A tryptophan in a loop of GspG, the major pseudopilin of the type II secretion system in Gammaproteobacteria, offers a broad aromatic face to a binder. Nearby lie a helix of mixed charged and hydrophobic residues and the edge of a short strand. Here a 78-residue minibinder is modified against this site, with each trial compared to the best design so far, the incumbent. All structures and outcomes are computed predictions, untested at the bench.

The target sequence: LASLVVPNLLGSKEKADRQKAISDIVALENALDMYRLDNGRYPTTEQGLEALIQQPANMADSRNYRTGGYIKRLPKDPWGNDYQYLSPGE

The starting binder: DDNIKVKVEEIEGVYYIEFKNKKVRLELFIGPNGVLVLLSSLSNDKPPKTFFVPVSKKTKEEIIRFAKELKKRLEELQ

This is the structural model for those sequences.
Amino acid sequence: LASLVVPNLLGSKEKADRQKAISDIVALENALDMYRLDNGRYPTTEQGLEALIQQPANMADSRNYRTGGYIKRLPKDPWGNDYQYLSPGE
Amino acid sequence: DDNIKVKVEEIEGVYYIEFKNKKVRLELFIGPNGVLVLLSSLSNDKPPKTFFVPVSKKTKEEIIRFAKELKKRLEELQ
């Protein structure tokens, strides 16, 4: 059976939008994990997902930042907006 | 009137949790490395707000357990 959770609640467009969002988030997760491995932590909420594209200006220890960033470009959500990012507190 | 309904399902390694009342729908897609959060208004046609939150495996397990317990308790009230 195709996804019982998604089809039970959603029409075809809503399901496709959520599937795109899941795919985008997997790519962002991979980039965030690489960022954390190099820099010892996830970006802060203030630094945001832009930290995956270019080195944040307010990094305390920037020597491990990967040249070229961690993802080629930031995907937009299915509705054309930037994904919001919320870093967990320490 | 404003009772929250809770749905918890798992498909292909992704847990889906929905909290819904008459005005809002909160959807959590819980994957291996984080949670995708969609917050929708049911009172208008605006698109959902999307949030990504990287969370630990422990925190994800706690979220799932909380949602299942809340669903159970709400069903007991009805």

In the starting model, the binder's fifth strand pairs with the target backbone at Gln84 and Leu86. Its third and fourth strands lie against the target helix from Arg18 to Glu29, and binder Pro47 and Pro48 rest on the target's tryptophan, Trp79.

Trial 1, G34V in the fourth strand, is predicted to boost binding and becomes the incumbent. The glycine makes a backbone hydrogen bond to target Glu29, whereas valine packs against that residue, as binder Pro32 now does too. Binder Phe52 trades target Glu29 and Leu32 for Tyr83. Valine suits a strand and adds nonpolar surface, which may explain the gain.

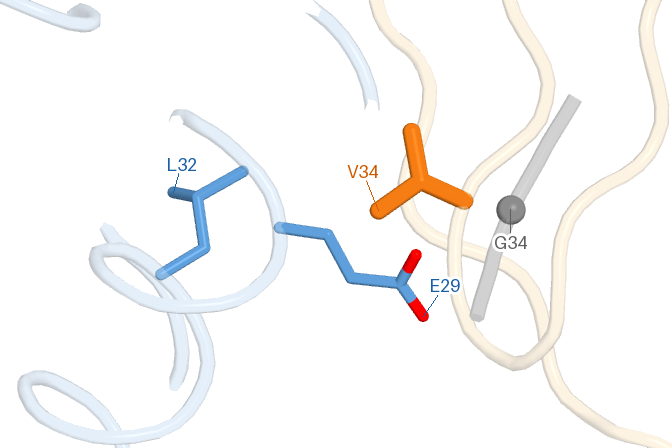
G34V near target Glu29 and Leu32, with the old side chain in gray, the new one in orange and target residues in blue. Dashes in these pictures mark polar contacts in a single prediction; the discussion ignores those that don't recur across predictions.

Trial 2, E12R, is predicted to be neutral, so the incumbent stays. The loop glutamate only grazes target Leu1, and arginine finds no lasting partner. Reversing a charge seems to matter little this far out.

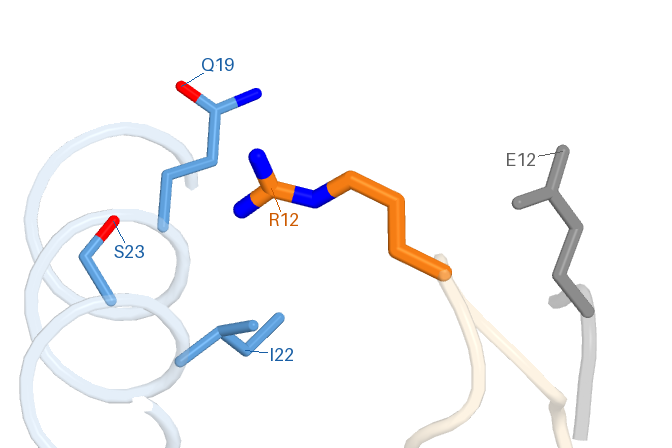
E12R near target Gln19, Ile22 and Ser23, with the old binder laid onto the new pose.

Trial 3 tries E12I, which underperforms in silico and is dropped. The variant has no reliable modelled pose, so contacts cannot explain the result. Perhaps this loop accommodates a flexible polar side chain more easily than a branched hydrophobic one.

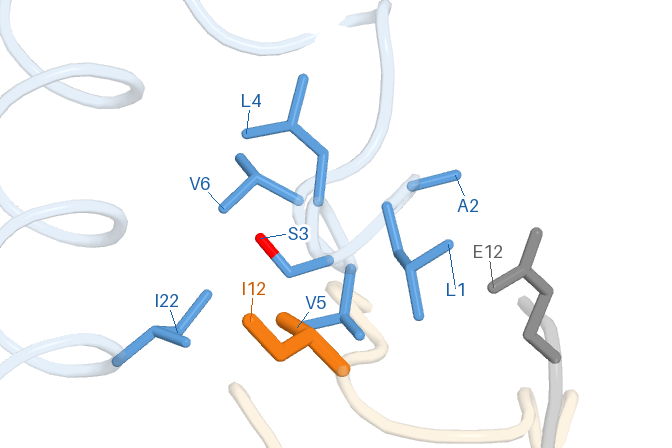
E12I near target Leu1 through Val6 and Ile22, with the variant laid onto the earlier design's pose.

Trial 4, T50S in the fifth strand, ranks higher and is kept. Serine preserves the hydrogen bond to target Asp77, the packing on Tyr83 and the backbone pairing with Gln84. It gives up threonine's contact with target Trp79, which binder Leu38 picks up. The hydroxyl appears to be the useful part, and removing the methyl may let its neighbors settle.

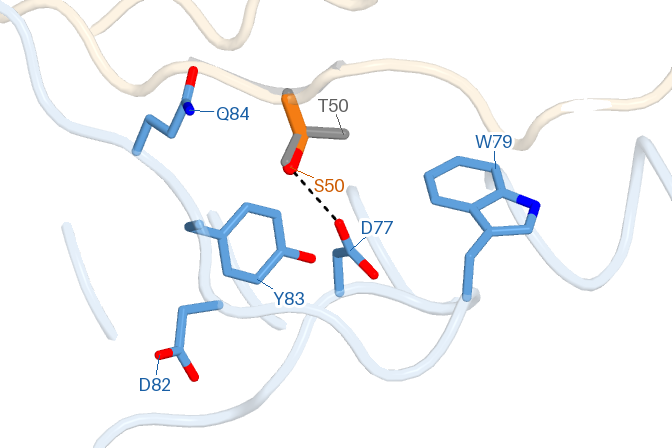
T50S beside target Asp77, Trp79, Tyr83 and Gln84.

In trial 5, F52L leaves predicted binding about the same and is not adopted. Like phenylalanine, leucine packs on target Ile25, Leu28 and Tyr83 while its backbone pairs with Gln84 and Leu86. This hydrophobic patch apparently does not require an aromatic ring.

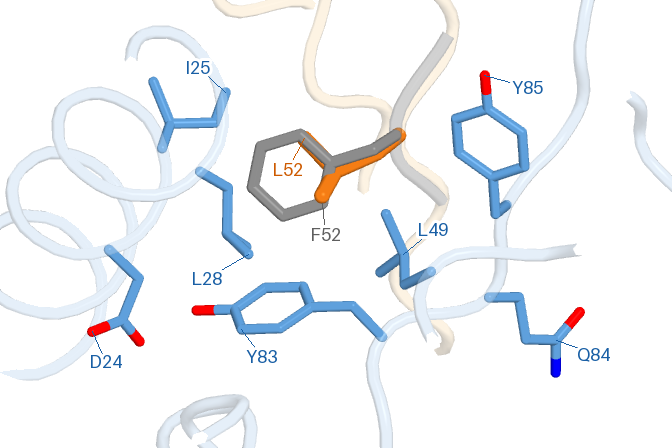
F52L among target Ile25, Leu28, Tyr83 and Gln84.

Trial 6, G31K in the third strand, ranks level with the incumbent, which stays. Glycine hardly reaches target Glu29, while lysine forms a salt bridge with it and packs on Ile25. However, binder Pro32 and Asn33 stop packing on that glutamate, so gains and losses may cancel.

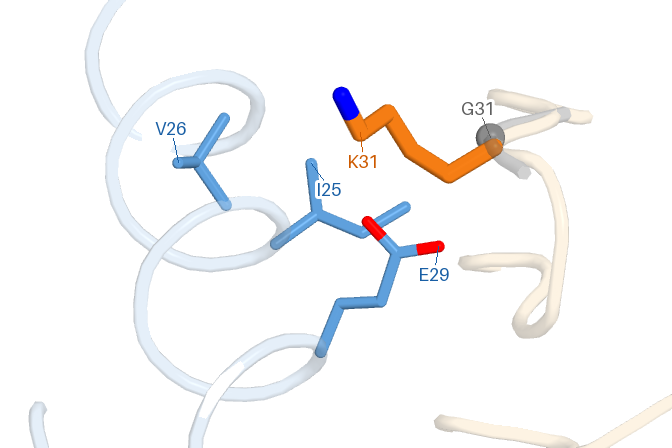
G31K beside target Ile25, Val26 and Glu29.

Trial 7 combines P32N+S40Y+F52L, and the trio outperforms in silico to become the incumbent. In the loop, Asn32 replaces proline's packing on target Glu29 with a backbone hydrogen bond. Position 40, in the fourth strand, goes from brushing target Arg18 to brushing Trp79. Leu52 retains the strand pairing and target Leu28 but leaves Ile25 and Tyr83. Meanwhile, binder Glu9 takes over from Glu27 in the salt bridge to target Arg18. F52L alone was neutral, but the credit within this combination cannot be assigned.

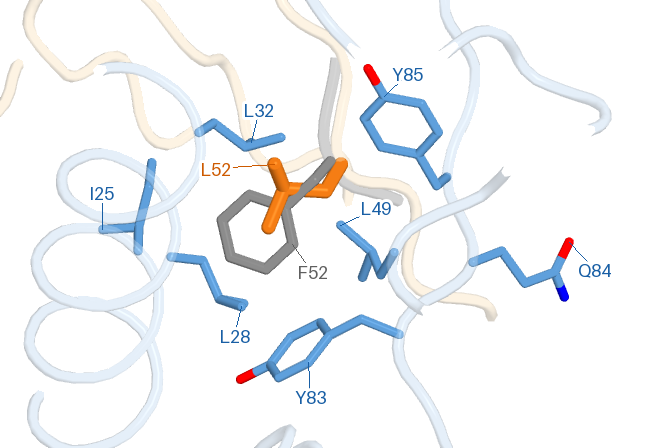
F52L, one of this trial's substitutions, near target Ile25, Leu28, Tyr83 and Tyr85.

Trial 8, P54I in the fifth strand, is predicted to be beneficial and is carried forward. Isoleucine keeps proline's packing on target Tyr42 and Tyr85, reaches Ser87 and adds a backbone hydrogen bond with Leu86. Proline has no amide hydrogen to donate, so replacing it plausibly lets the strand pairing run further.

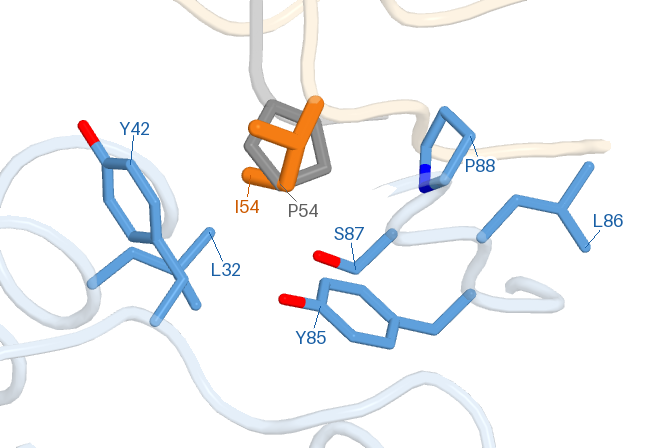
P54I beside target Tyr42, Tyr85, Leu86 and Ser87.

Trial 9 returns to G31K, which now ranks higher and joins the incumbent. Where glycine skims the helix, lysine lies across target Ile25, Val26 and Glu29, this time without a salt bridge. Binder Asn32 packs on and hydrogen bonds to target Glu29, though it and Asn33 lose their backbone bonds there. Binder Phe29 regains target Ile25. Lysine's long carbon chain seems to be the asset, and its value evidently depends on the substitutions made since trial 6.

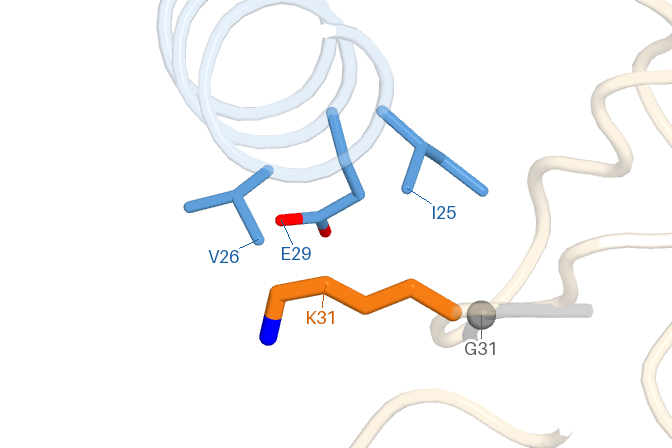
G31K in the updated binder, beside target Ile25, Val26 and Glu29.

Trial 10, L38A+K49R+I54W, is predicted to diminish binding sharply and is discarded. Ala38 still touches target Trp79, with less side chain to offer, and position 49 has no stable contact before or after. Trp54 hydrogen bonds to target Tyr42 and reaches Pro88 but loses Tyr85 and Ser87. Binder Ser50 also loses its backbone pairing with target Gln84. The bulky ring may disturb the paired strands, though no substitution is tested alone.

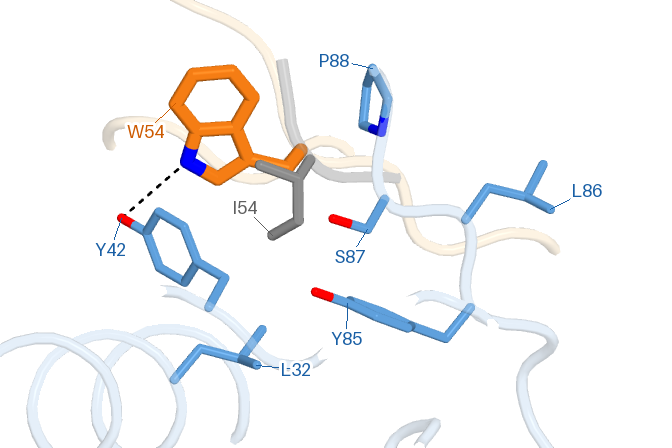
I54W, one of this trial's substitutions, near target Tyr42, Tyr85 and Pro88.

In trial 11, R25A+K49H+L52A ranks far lower and is also set aside. No trustworthy pose emerges. In the incumbent, binder Arg25 forms a salt bridge with target Glu14, Leu52 packs on target Leu28 and Tyr85, and Lys49 has no regular partner. Stripping away both a charge pair and a hydrophobic anchor is a plausible cause, but their shares are unknown.

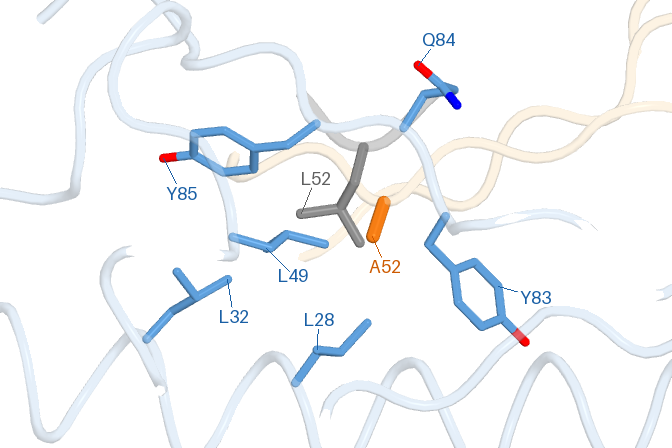
L52A, one of this trial's substitutions, near target Leu28, Tyr83 and Tyr85.

Trial 12, K20Q in the second strand, is predicted to be neutral and is not kept. Neither side chain engages the target consistently, which fits the lack of effect.

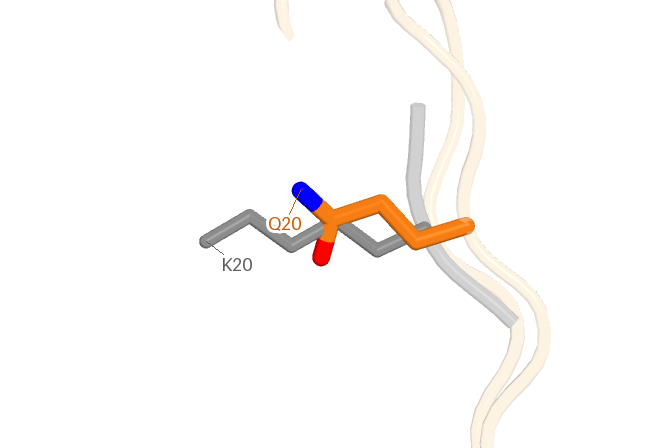
K20Q, with no target residue close enough to be drawn.

With F29V, in the third strand, trial 13 underperforms in silico, and phenylalanine stays. The ring spans target Arg18, Ala21, Ile22 and Ile25, while valine reaches only the isoleucines. Target Arg18 also swaps binder Glu9 for Glu27 and ends up near the like charge of binder Arg25. Valine is probably too small to cover this helix face.

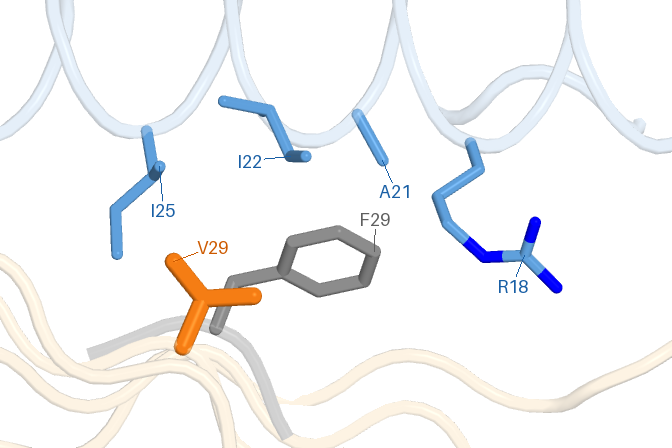
F29V against target Arg18, Ala21, Ile22 and Ile25.

Trial 14, F51M in the fifth strand, makes no appreciable difference to predicted binding, and the incumbent holds. Methionine keeps the packing on target Gln84 and adds Leu86, so either hydrophobic side chain seems adequate.

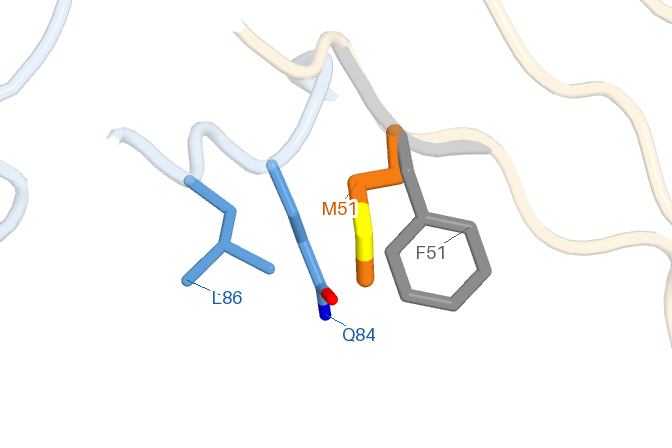
F51M beside target Gln84 and Leu86.

Trial 15, N32R, is predicted to be strongly deleterious and is rejected. Arginine still packs on target Glu29, replaces asparagine's hydrogen bond with a backbone one, and forms a salt bridge with target Asp33. Binder Lys31 gains a salt bridge to target Glu29, but binder Val14 and Phe29 both lose target Ile25. The new charge pairs may pull the sheet off its hydrophobic seat.

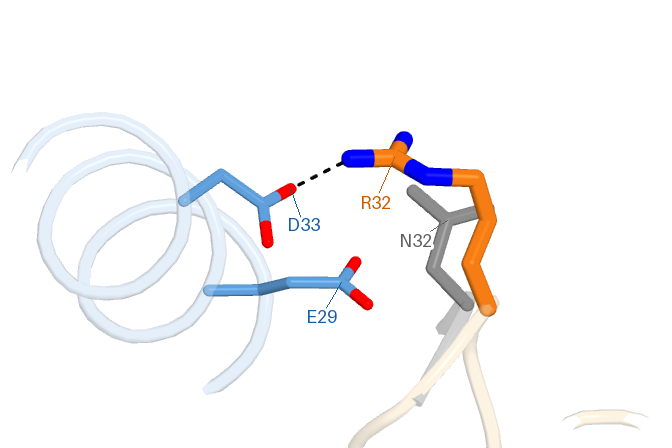
N32R near target Glu29 and Asp33.

Trial 16, E9L+I11M+I30L, ranks lower, leaving the incumbent in place. In the first strand, Leu9 forfeits the salt bridge to target Arg18, and Met11 packs on target Ile22 as isoleucine did. Position 30 stays on the fringe of target Ile25. With binder Arg25 now close to target Arg18, poorer charge balance is a likely contributor, although it is not isolated.

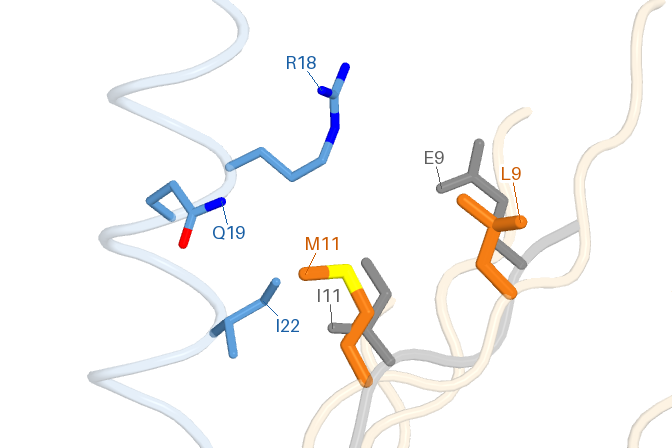
I11M and E9L near target Arg18, Gln19 and Ile22.

The best design overall comes from trial 9 and carries G31K+P32N+G34V+S40Y+T50S+F52L+P54I. It ranks far above the start, with a confidently predicted interface.

Its sequence: DDNIKVKVEEIEGVYYIEFKNKKVRLELFIKNNVVLVLLYSLSNDKPPKSFLVIVSKKTKEEIIRFAKELKKRLEELQ

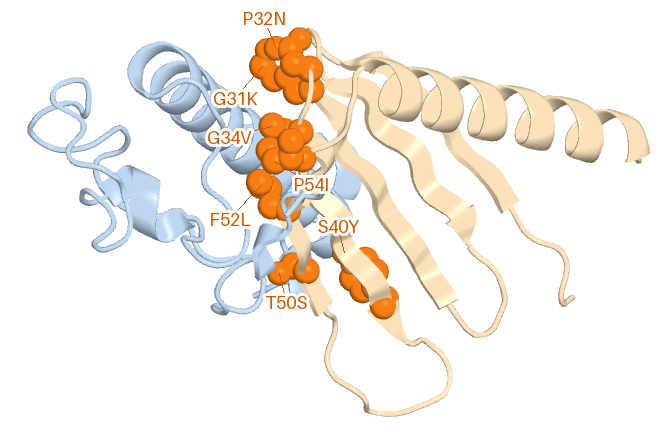
The final complex, with the target in pale blue, the binder in pale orange and side chains that differ from the start as orange spheres.

The predictions favor a binder that pairs a strand with target Gln84 and Leu86 while covering the helix around Ile25. Along that strand, they favor a small hydroxyl at position 50 for target Asp77, leucine or phenylalanine at 52 for Leu28, and isoleucine over proline at 54 for Tyr42 and Tyr85. Against the helix, they favor a large ring at binder position 29, valine at 34 and, given suitable neighbors, lysine at 31. In the best model, binder Glu9 and Arg25 complement target Arg18 and Glu14, binder Asn32 hydrogen bonds to target Glu29, and binder Leu38, Tyr40 and Pro48 rest on target Trp79.

The predictions disfavor valine at binder position 29, arginine at 32 and isoleucine at 12. They also advise caution with combinations that remove the charge pairs, cut hydrophobic anchors down to alanine or put tryptophan at 54. On this target, an extra salt bridge looks like a poor trade for packing on the helix.